Designing a nanobody against an HMA domain-containing protein

A surface that mixes greasy side chains with polar and charged ones poses a chemical problem: a binder has to cover the former without leaving the latter cut off from water and short of partners. The site considered here, on an HMA domain-containing protein from Bacteroidota, is such a surface. It is mostly helical, with leucines lying among histidines, amides and acids.

Target sequence: MVEVFKTNVREHHHAKLLVHHIHQNFCEYKANFDLDDCDNILRVKSSTGQVEATVLIDLLKELGFDAEVLPDE

Starting nanobody (VHH) sequence: EVQLVESGGGLVQPGGSLTLSCAASGFTVSIPLMAWYRQAPGKKRELVAGIYSDGFTAYMDSVKGRFTISRDNAKNSVYLQMNSLRAEDTAVYYCAALTRERGRYSAYWGQGTLVTVSS

The two are predicted to dock like this:
Amino acid sequence: MVEVFKTNVREHHHAKLLVHHIHQNFCEYKANFDLDDCDNILRVKSSTGQVEATVLIDLLKELGFDAEVLPDE
Amino acid sequence: EVQLVESGGGLVQPGGSLTLSCAASGFTVSIPLMAWYRQAPGKKRELVAGIYSDGFTAYMDSVKGRFTISRDNAKNSVYLQMNSLRAEDTAVYYCAALTRERGRYSAYWGQGTLVTVSS
Repeated sequence: MVEVFKTNVREHHHAKLLVHHIHQNFCEYKANFDLDDCDNILRVKSSTGQVEATVLIDLLKELGFDAEVLPDE
Repeated sequence: EVQLVESGGGLVQPGGSLTLSCAASGFTVSIPLMAWYRQAPGKKRELVAGIYSDGFTAYMDSVKGRFTISRDNAKNSVYLQMNSLRAEDTAVYYCAALTRERGRYSAYWGQGTLVTVSS
């Protein structure tokens, strides 16, 4: 399962810290940012099941960022 | 009760150094991520540096090579060594801790310590 988020994360050091955090707390998730995209895209793939989008949105909000799920298609 | 208390701010000349300290108390679980943020007048609060409990660090580009974040798990403290300070580093510096408790993320913030870099 893949979830895609629009974010306001603009700087690479923020992206690195957030990806590291996601990988440490969700061992089945693989995450990356595309900061060249105008929506500052976060992609999260789960190898075993569904991506808990609300938890990830809360994580970004607690660190001072915004995220919203972009629907598939 | 959870508290983060910053100290070490002050007035310093360009090219000078300061060490900021943040003491965390009241946490019942380990703190995965501790970070320093700063906010200059009229600007958004920005992440300066973060340190994860496994030692992973990240720095904003403008401070890389000049600032060093470190933590002392025995004292529940995080430090920011700031060298080669510039006028643009003038801001209120905030300590932050991000924890996950009962499946929820919680961020805790200190009151801030002012750093002024001026001749």

Residues are numbered sequentially along each chain, not by an antibody scheme. All structures, and all verdicts on whether binding improves, declines or holds, are computed rather than measured. Each mutant is made from, and compared with, the working design, meaning the best sequence so far.

1. Problem: The starting nanobody cannot be placed reliably on the target, so the contacts of its CDR2 residue F56 are unknown. What does F56S do? Solution: The mutant is predicted to bind more weakly and is set aside. It has no reliable placement either, so contacts cannot explain the cost of losing the ring.

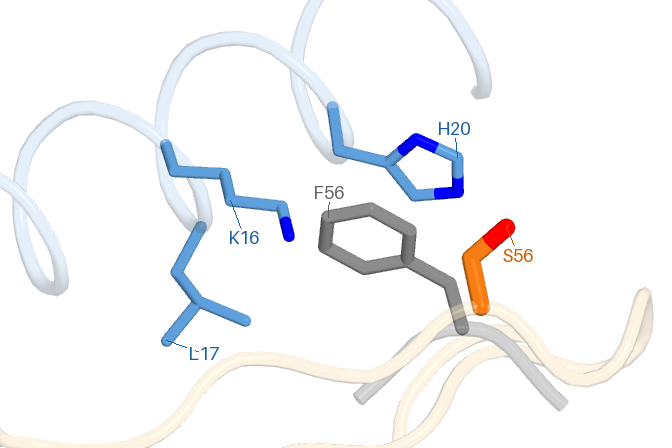
F56S with target K16, L17 and H20; close-ups show the old side chain in gray, the new one in orange and target residues in blue. Only one of the repeated predictions is pictured each time, with dashes for its possible hydrogen bonds; some don't hold up in repeat predictions, and the text doesn't count them.

2. Problem: L98Y puts an aromatic ring in CDR3, in place of a leucine whose partners are likewise unknown. How does binding respond? Solution: Predicted binding is about the same, and L98 stays. The arrangement of the two proteins remains uncertain.

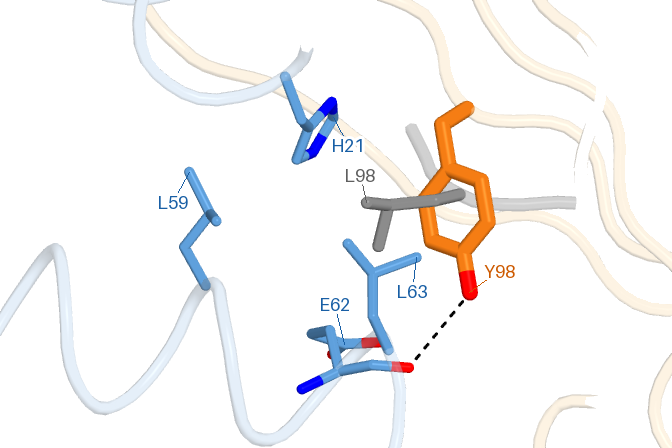
L98Y with target H21, L59, E62 and L63.

3. Problem: P32L replaces a CDR1 proline, also without known contacts, with leucine. What follows? Solution: This mutant is predicted to bind far more tightly and becomes the working design. The complex now has a credible geometry, although L32 only grazes target H21 and N25. So little contact hardly explains the gain; removing proline's backbone constraint may let the loop fit better.

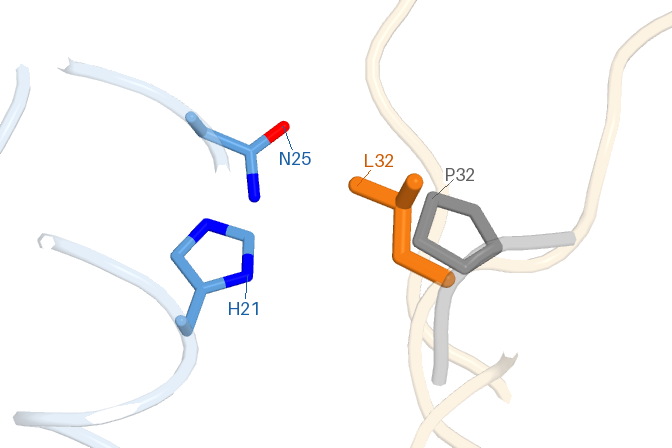
P32L with target H21 and N25.

4. Problem: L32N exchanges that leucine, lightly touching target H21 and N25, for an amide of similar size. Does it matter? Solution: Weaker binding is predicted, so L32 is kept. N32 brushes only target N25. Binder L47 and Y52 gain contact with target L17, and Y52 trades its hydrogen bond to target N25 for one to the L17 backbone. Leucine may therefore help to seat the binder in a way that asparagine does not.

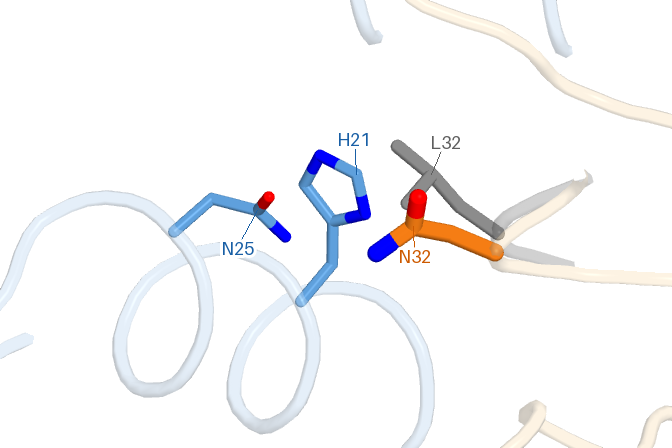
L32N with target H21 and N25.

5. Problem: In the working design, binder F56 rests against target K16, L17 and H20. What is the effect of F56M? Solution: Predicted binding is essentially unchanged, and F56 stays. Methionine reaches the same three residues. The backbone of binder T57 gains a hydrogen bond to target K16, while binder Y105 loses contact with target V55. A flexible nonpolar chain can apparently stand in for the ring.

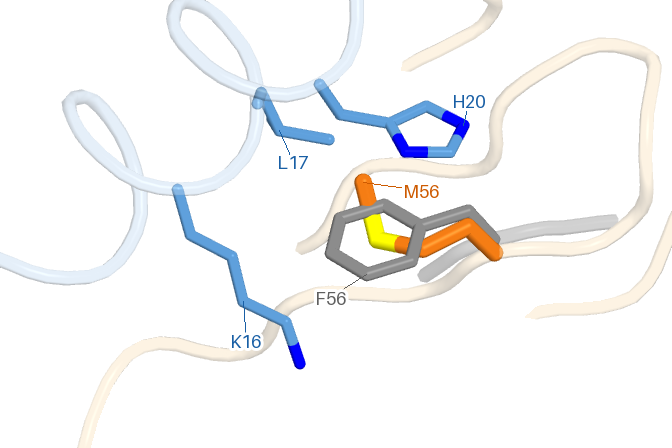
F56M with target K16, L17 and H20.

6. Problem: F56N offers an amide to the same patch of target K16, L17 and H20. How does it fare? Solution: It is predicted to bind more weakly and is dropped. Of the three partners, N56 keeps only H20, and binder Y105 parts from target V55. Asparagine is probably too short and polar to cover the target's leucine and the hydrocarbon stem of its lysine.

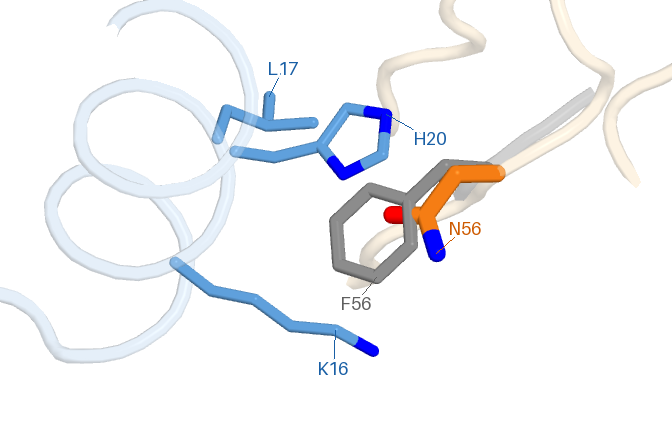
F56N with target K16, L17 and H20.

7. Problem: F56D places a negative charge where phenylalanine meets target K16, L17 and H20. What happens? Solution: The mutant is predicted to bind far more weakly, and F56 remains. No dependable model of the complex emerges. Although the lysine might seem a natural partner, any attraction is probably outweighed by lost nonpolar contact and the cost of stripping water from a carboxylate.

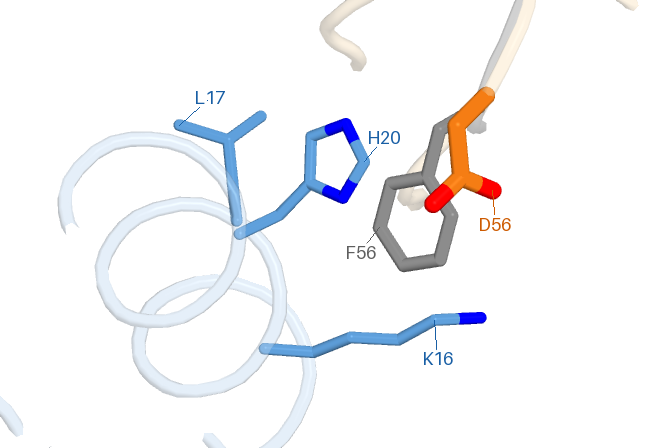
F56D with target K16, L17 and H20.

8. Problem: A58 in CDR2 lies against target H13 and L17. What comes of enlarging it with A58Y? Solution: Predicted binding falls sharply, so alanine is retained. The mutant can no longer be positioned with confidence. A likely reading is that the methyl group already fills the available space, and a ring forces the surfaces apart.

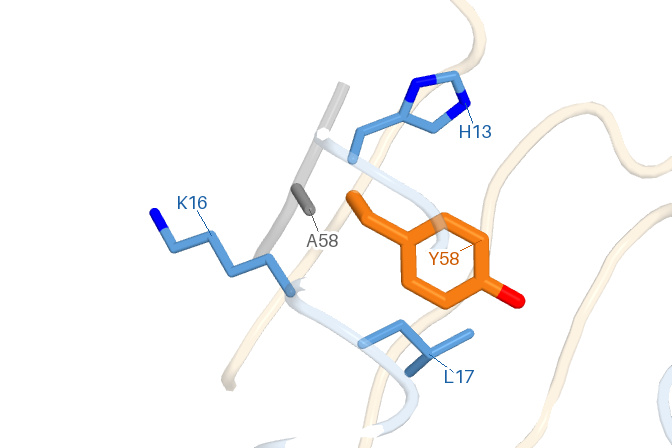
A58Y with target H13, K16 and L17.

9. Problem: A107 in CDR3 touches target E62 and hydrogen-bonds to it through the binder's backbone. What comes of enlarging it with A107L? Solution: The mutant is predicted to bind more tightly, and A107L is carried forward. L107 keeps both interactions and also reaches target L63, which plausibly buries more nonpolar surface. A close approach of like charges, binder E46 and target E11, also disappears, as does the contact of binder Y105 with target V55.

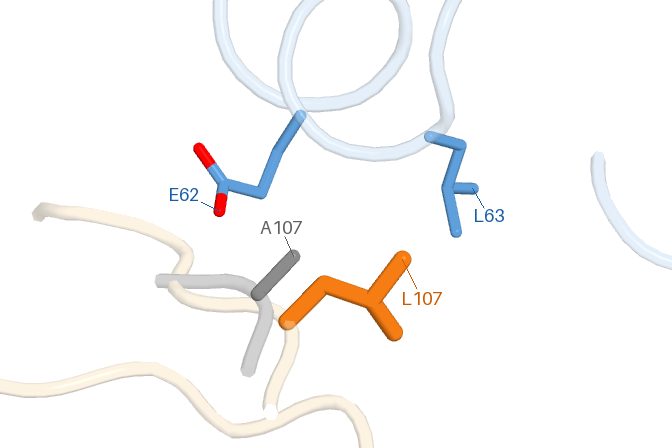
A107L with target E62 and L63.

10. Problem: F56W sets a larger aromatic group where phenylalanine covers target K16, L17 and H20. Which way does binding move? Solution: Much weaker binding is predicted, and the mutation is discarded. W56 touches all three residues, but binder A58 loses contact with target H13. The extra bulk may disturb the neighboring fit, though the contacts alone do not account for so large a drop.

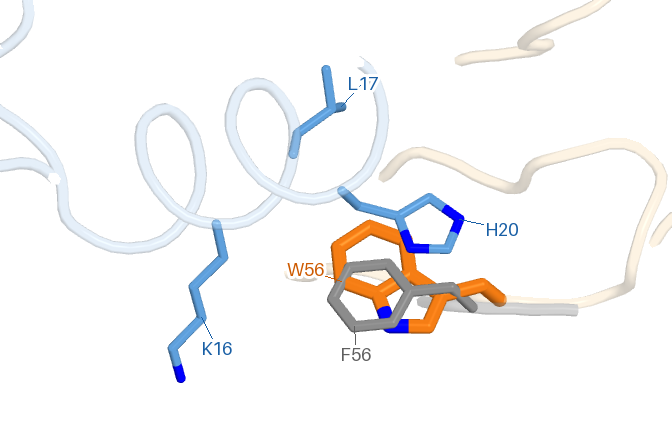
F56W with target K16, L17 and H20.

11. Problem: F56H presents a smaller, more polar ring to target K16, L17 and H20. How does it compare with phenylalanine? Solution: The histidine mutant is predicted to bind more weakly, leaving F56 in place. H56 meets target K16 and H20 but misses L17. Asparagine also misses that leucine, which suggests that covering it is part of this position's contribution.

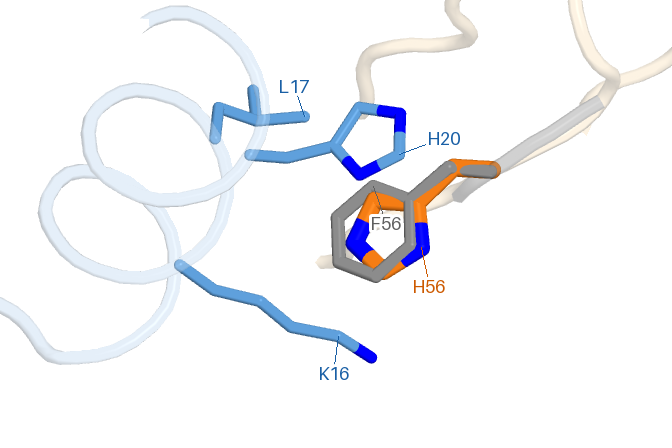
F56H with target K16, L17 and H20.

12. Problem: L33 in CDR1 leans on target L17. What does L33W bring? Solution: Predicted binding holds about level, and L33 stays. W33 spreads across target L17, L18, H21 and L63, but binder L98 loses target L63, and binder E46 again nears the like charge of target E11. The gains and losses may cancel, so touching more residues is no guarantee of improvement.

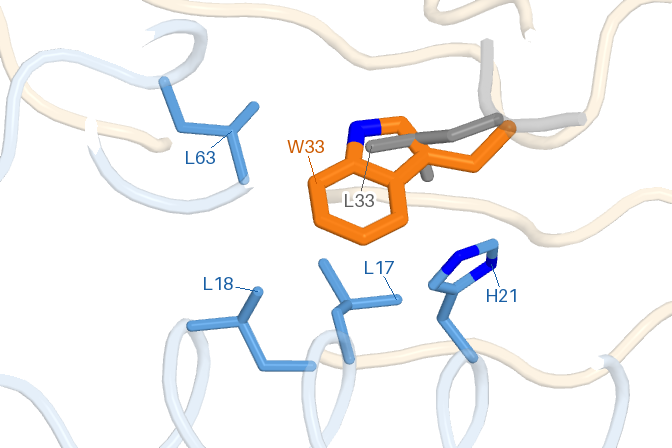
L33W with target L17, L18, H21 and L63.

13. Problem: Y52 in CDR2 lies against target H20 and H21 and hydrogen-bonds to the latter. What is the result of Y52R? Solution: The mutant is predicted to bind more weakly and is not kept. R52 preserves those interactions, adds contact with target Q24 and hydrogen-bonds to target N25, while binder L32 settles against target H21. These additions do not explain the loss; confining a long, charged side chain beside histidines may cost more than they return.

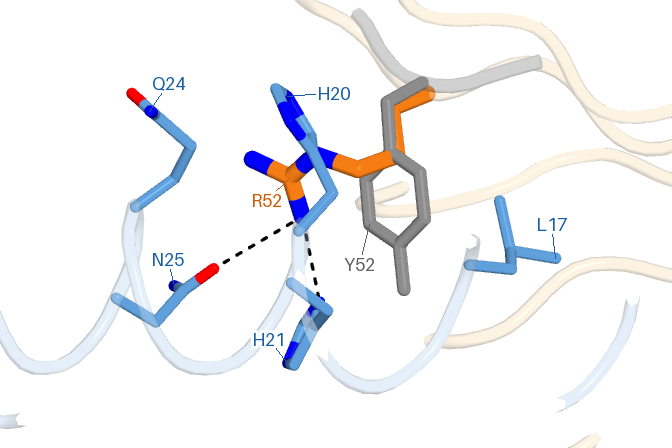
Y52R with target H20, H21, Q24 and N25.

14. Problem: Y105 in CDR3 sits among target H21, D58, L59 and E62, hydrogen-bonding to H21 through its side chain and to D58 through its backbone. What happens when Y105F removes the hydroxyl? Solution: Binding is predicted to be far weaker, so tyrosine stays. F105 makes neither hydrogen bond and lies against target N25, F26 and L59, while binder A58 loses target H13. The hydroxyl seems to hold the ring in its place.

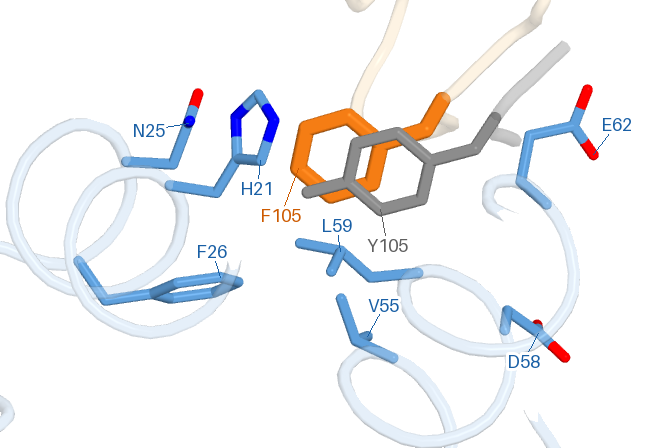
Y105F with target H21, N25, F26, D58, L59 and E62.

15. Problem: Y52S puts a small alcohol in place of the ring that contacts target H20 and hydrogen-bonds to target H21. What is the effect? Solution: This mutant is predicted to bind more tightly and becomes the working design. S52 hydrogen-bonds to target H20, binder S53 does so to target Q24, and binder L32 rests on target H21. Binder L33 and L98 lose contact with target L17 and L63, respectively. Unlike tyrosine or arginine, serine may be small enough to let CDR2 draw close to the helix.

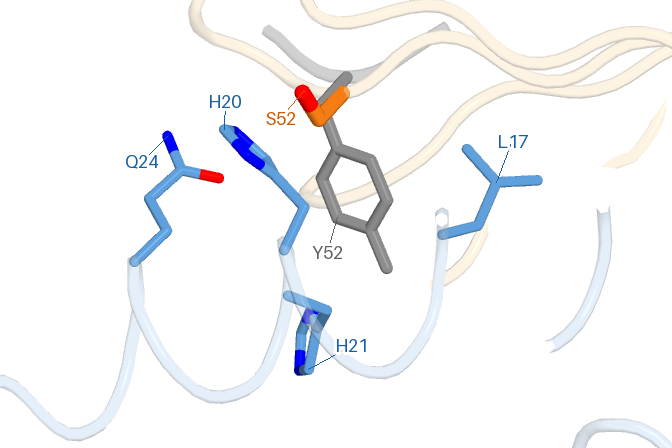
Y52S with target L17, H20, H21 and Q24.

16. Problem: With serine now at binder position 52, F56 still covers target K16, L17 and H20. How does F56W fare in this setting? Solution: Once again it is predicted to bind far more weakly, and F56 is retained. W56 keeps the same partners and binder L33 regains target L17, but binder D54 no longer rests against target H20. In both settings a CDR2 neighbor loses a contact, hinting that tryptophan is too bulky.

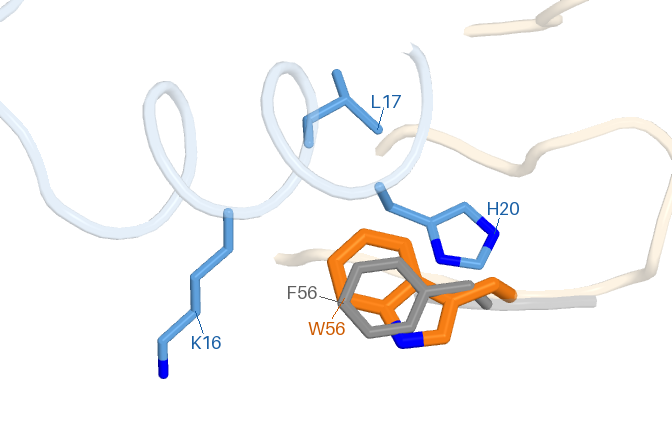
F56W with target K16, L17 and H20.

17. Problem: Y105I substitutes a branched aliphatic side chain for the tyrosine held among target H21, D58, L59 and E62. What follows? Solution: A large loss of binding is predicted, and the working design stands. The mutant's placement is too uncertain to assign contacts. Isoleucine presumably lacks both the reach of the ring and a means of hydrogen-bonding to target H21.

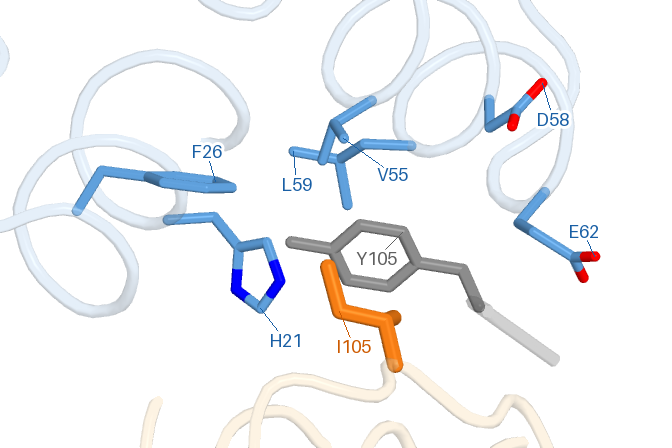
Y105I with target H21, D58, L59 and E62.

18. Problem: Y105R brings a positive charge to the same position, where tyrosine touches the target's acidic D58 and E62 as well as H21 and L59. How does binding change? Solution: The mutant is predicted to bind far more weakly, so Y105 remains. No trustworthy arrangement of the complex is found. Complementary charge apparently cannot replace the shape and hydrogen-bond geometry of tyrosine.

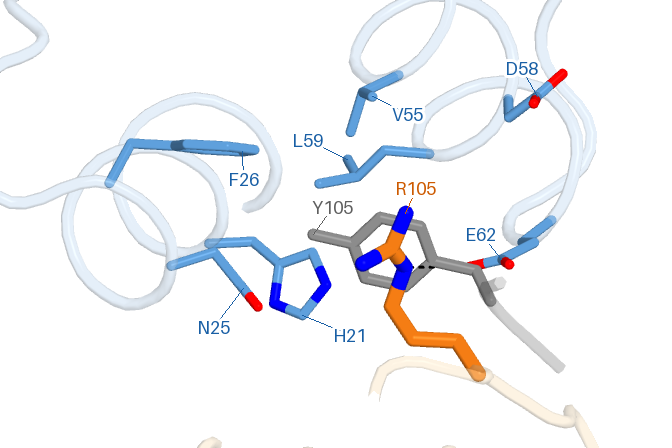
Y105R with target H21, D58, L59 and E62.

19. Problem: R100 in CDR3 only skims target F26 and V55. What does R100Y do? Solution: It makes little difference to predicted binding, and R100 stays. Y100 rests against target V55, but the position probably lies at the rim of the interface, where either side chain contributes little.

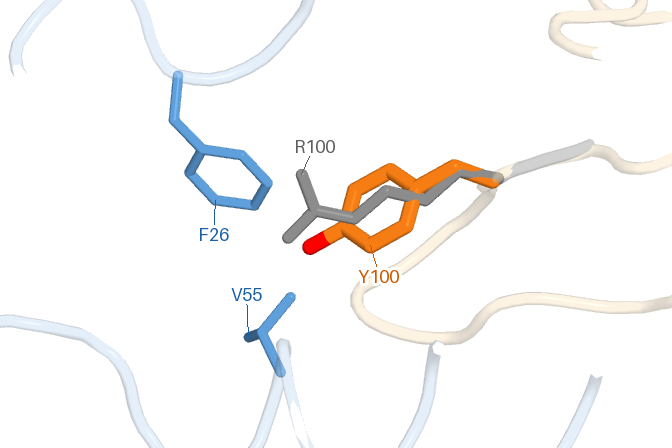
R100Y with target F26 and V55.

The best design overall carries P32L, Y52S and A107L. It is predicted to bind far more tightly than the starting nanobody, and its interface is modelled with confidence.

Final sequence: EVQLVESGGGLVQPGGSLTLSCAASGFTVSILLMAWYRQAPGKKRELVAGISSDGFTAYMDSVKGRFTISRDNAKNSVYLQMNSLRAEDTAVYYCAALTRERGRYSLYWGQGTLVTVSS

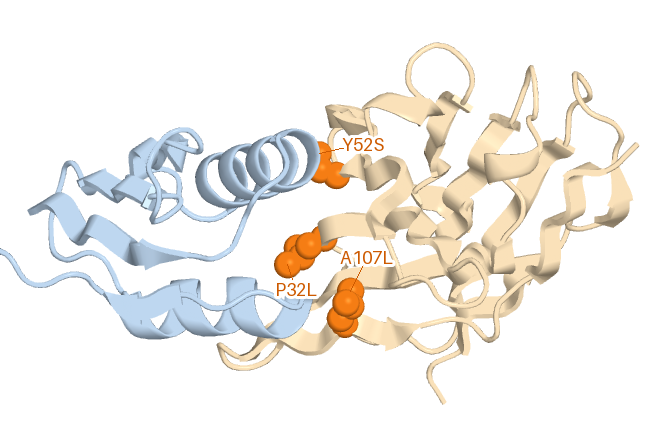
The final complex, with the target in pale blue, the binder in pale orange and the side chains that differ from the start as orange spheres.

In CDR3, the predictions favor tyrosine at 105, with its ring among target H21, D58, L59 and E62, its hydroxyl bonded to H21 and its backbone to D58. Phenylalanine, isoleucine and arginine all fall far short. Nearby, leucine suits binder position 107, reaching target L63 while keeping the backbone bond to target E62.

In CDR2, they favor a nonpolar side chain of moderate size at 56, phenylalanine or methionine, across target K16, L17 and H20. Small residues suit its neighbors: alanine at 58 against target H13 and L17, and serine at 52, which joins binder S53 and D54 in hydrogen bonding to target H20 and Q24. In CDR1, leucine at 32, beside target H21, is preferred to proline or asparagine. The binder's framework residues L47 and M60 complete the interface around target H13, and binder K64 lies near the like charge of target K16, but no mutant tests these three positions.

The predictions argue against polar, charged or oversized replacements at binder position 56, a bulky ring at 58 and arginine at 52. Extra contacts or a nearby opposite charge are not enough in themselves: the modelled interface favors side chains that match the space and polarity of their own patch of the target.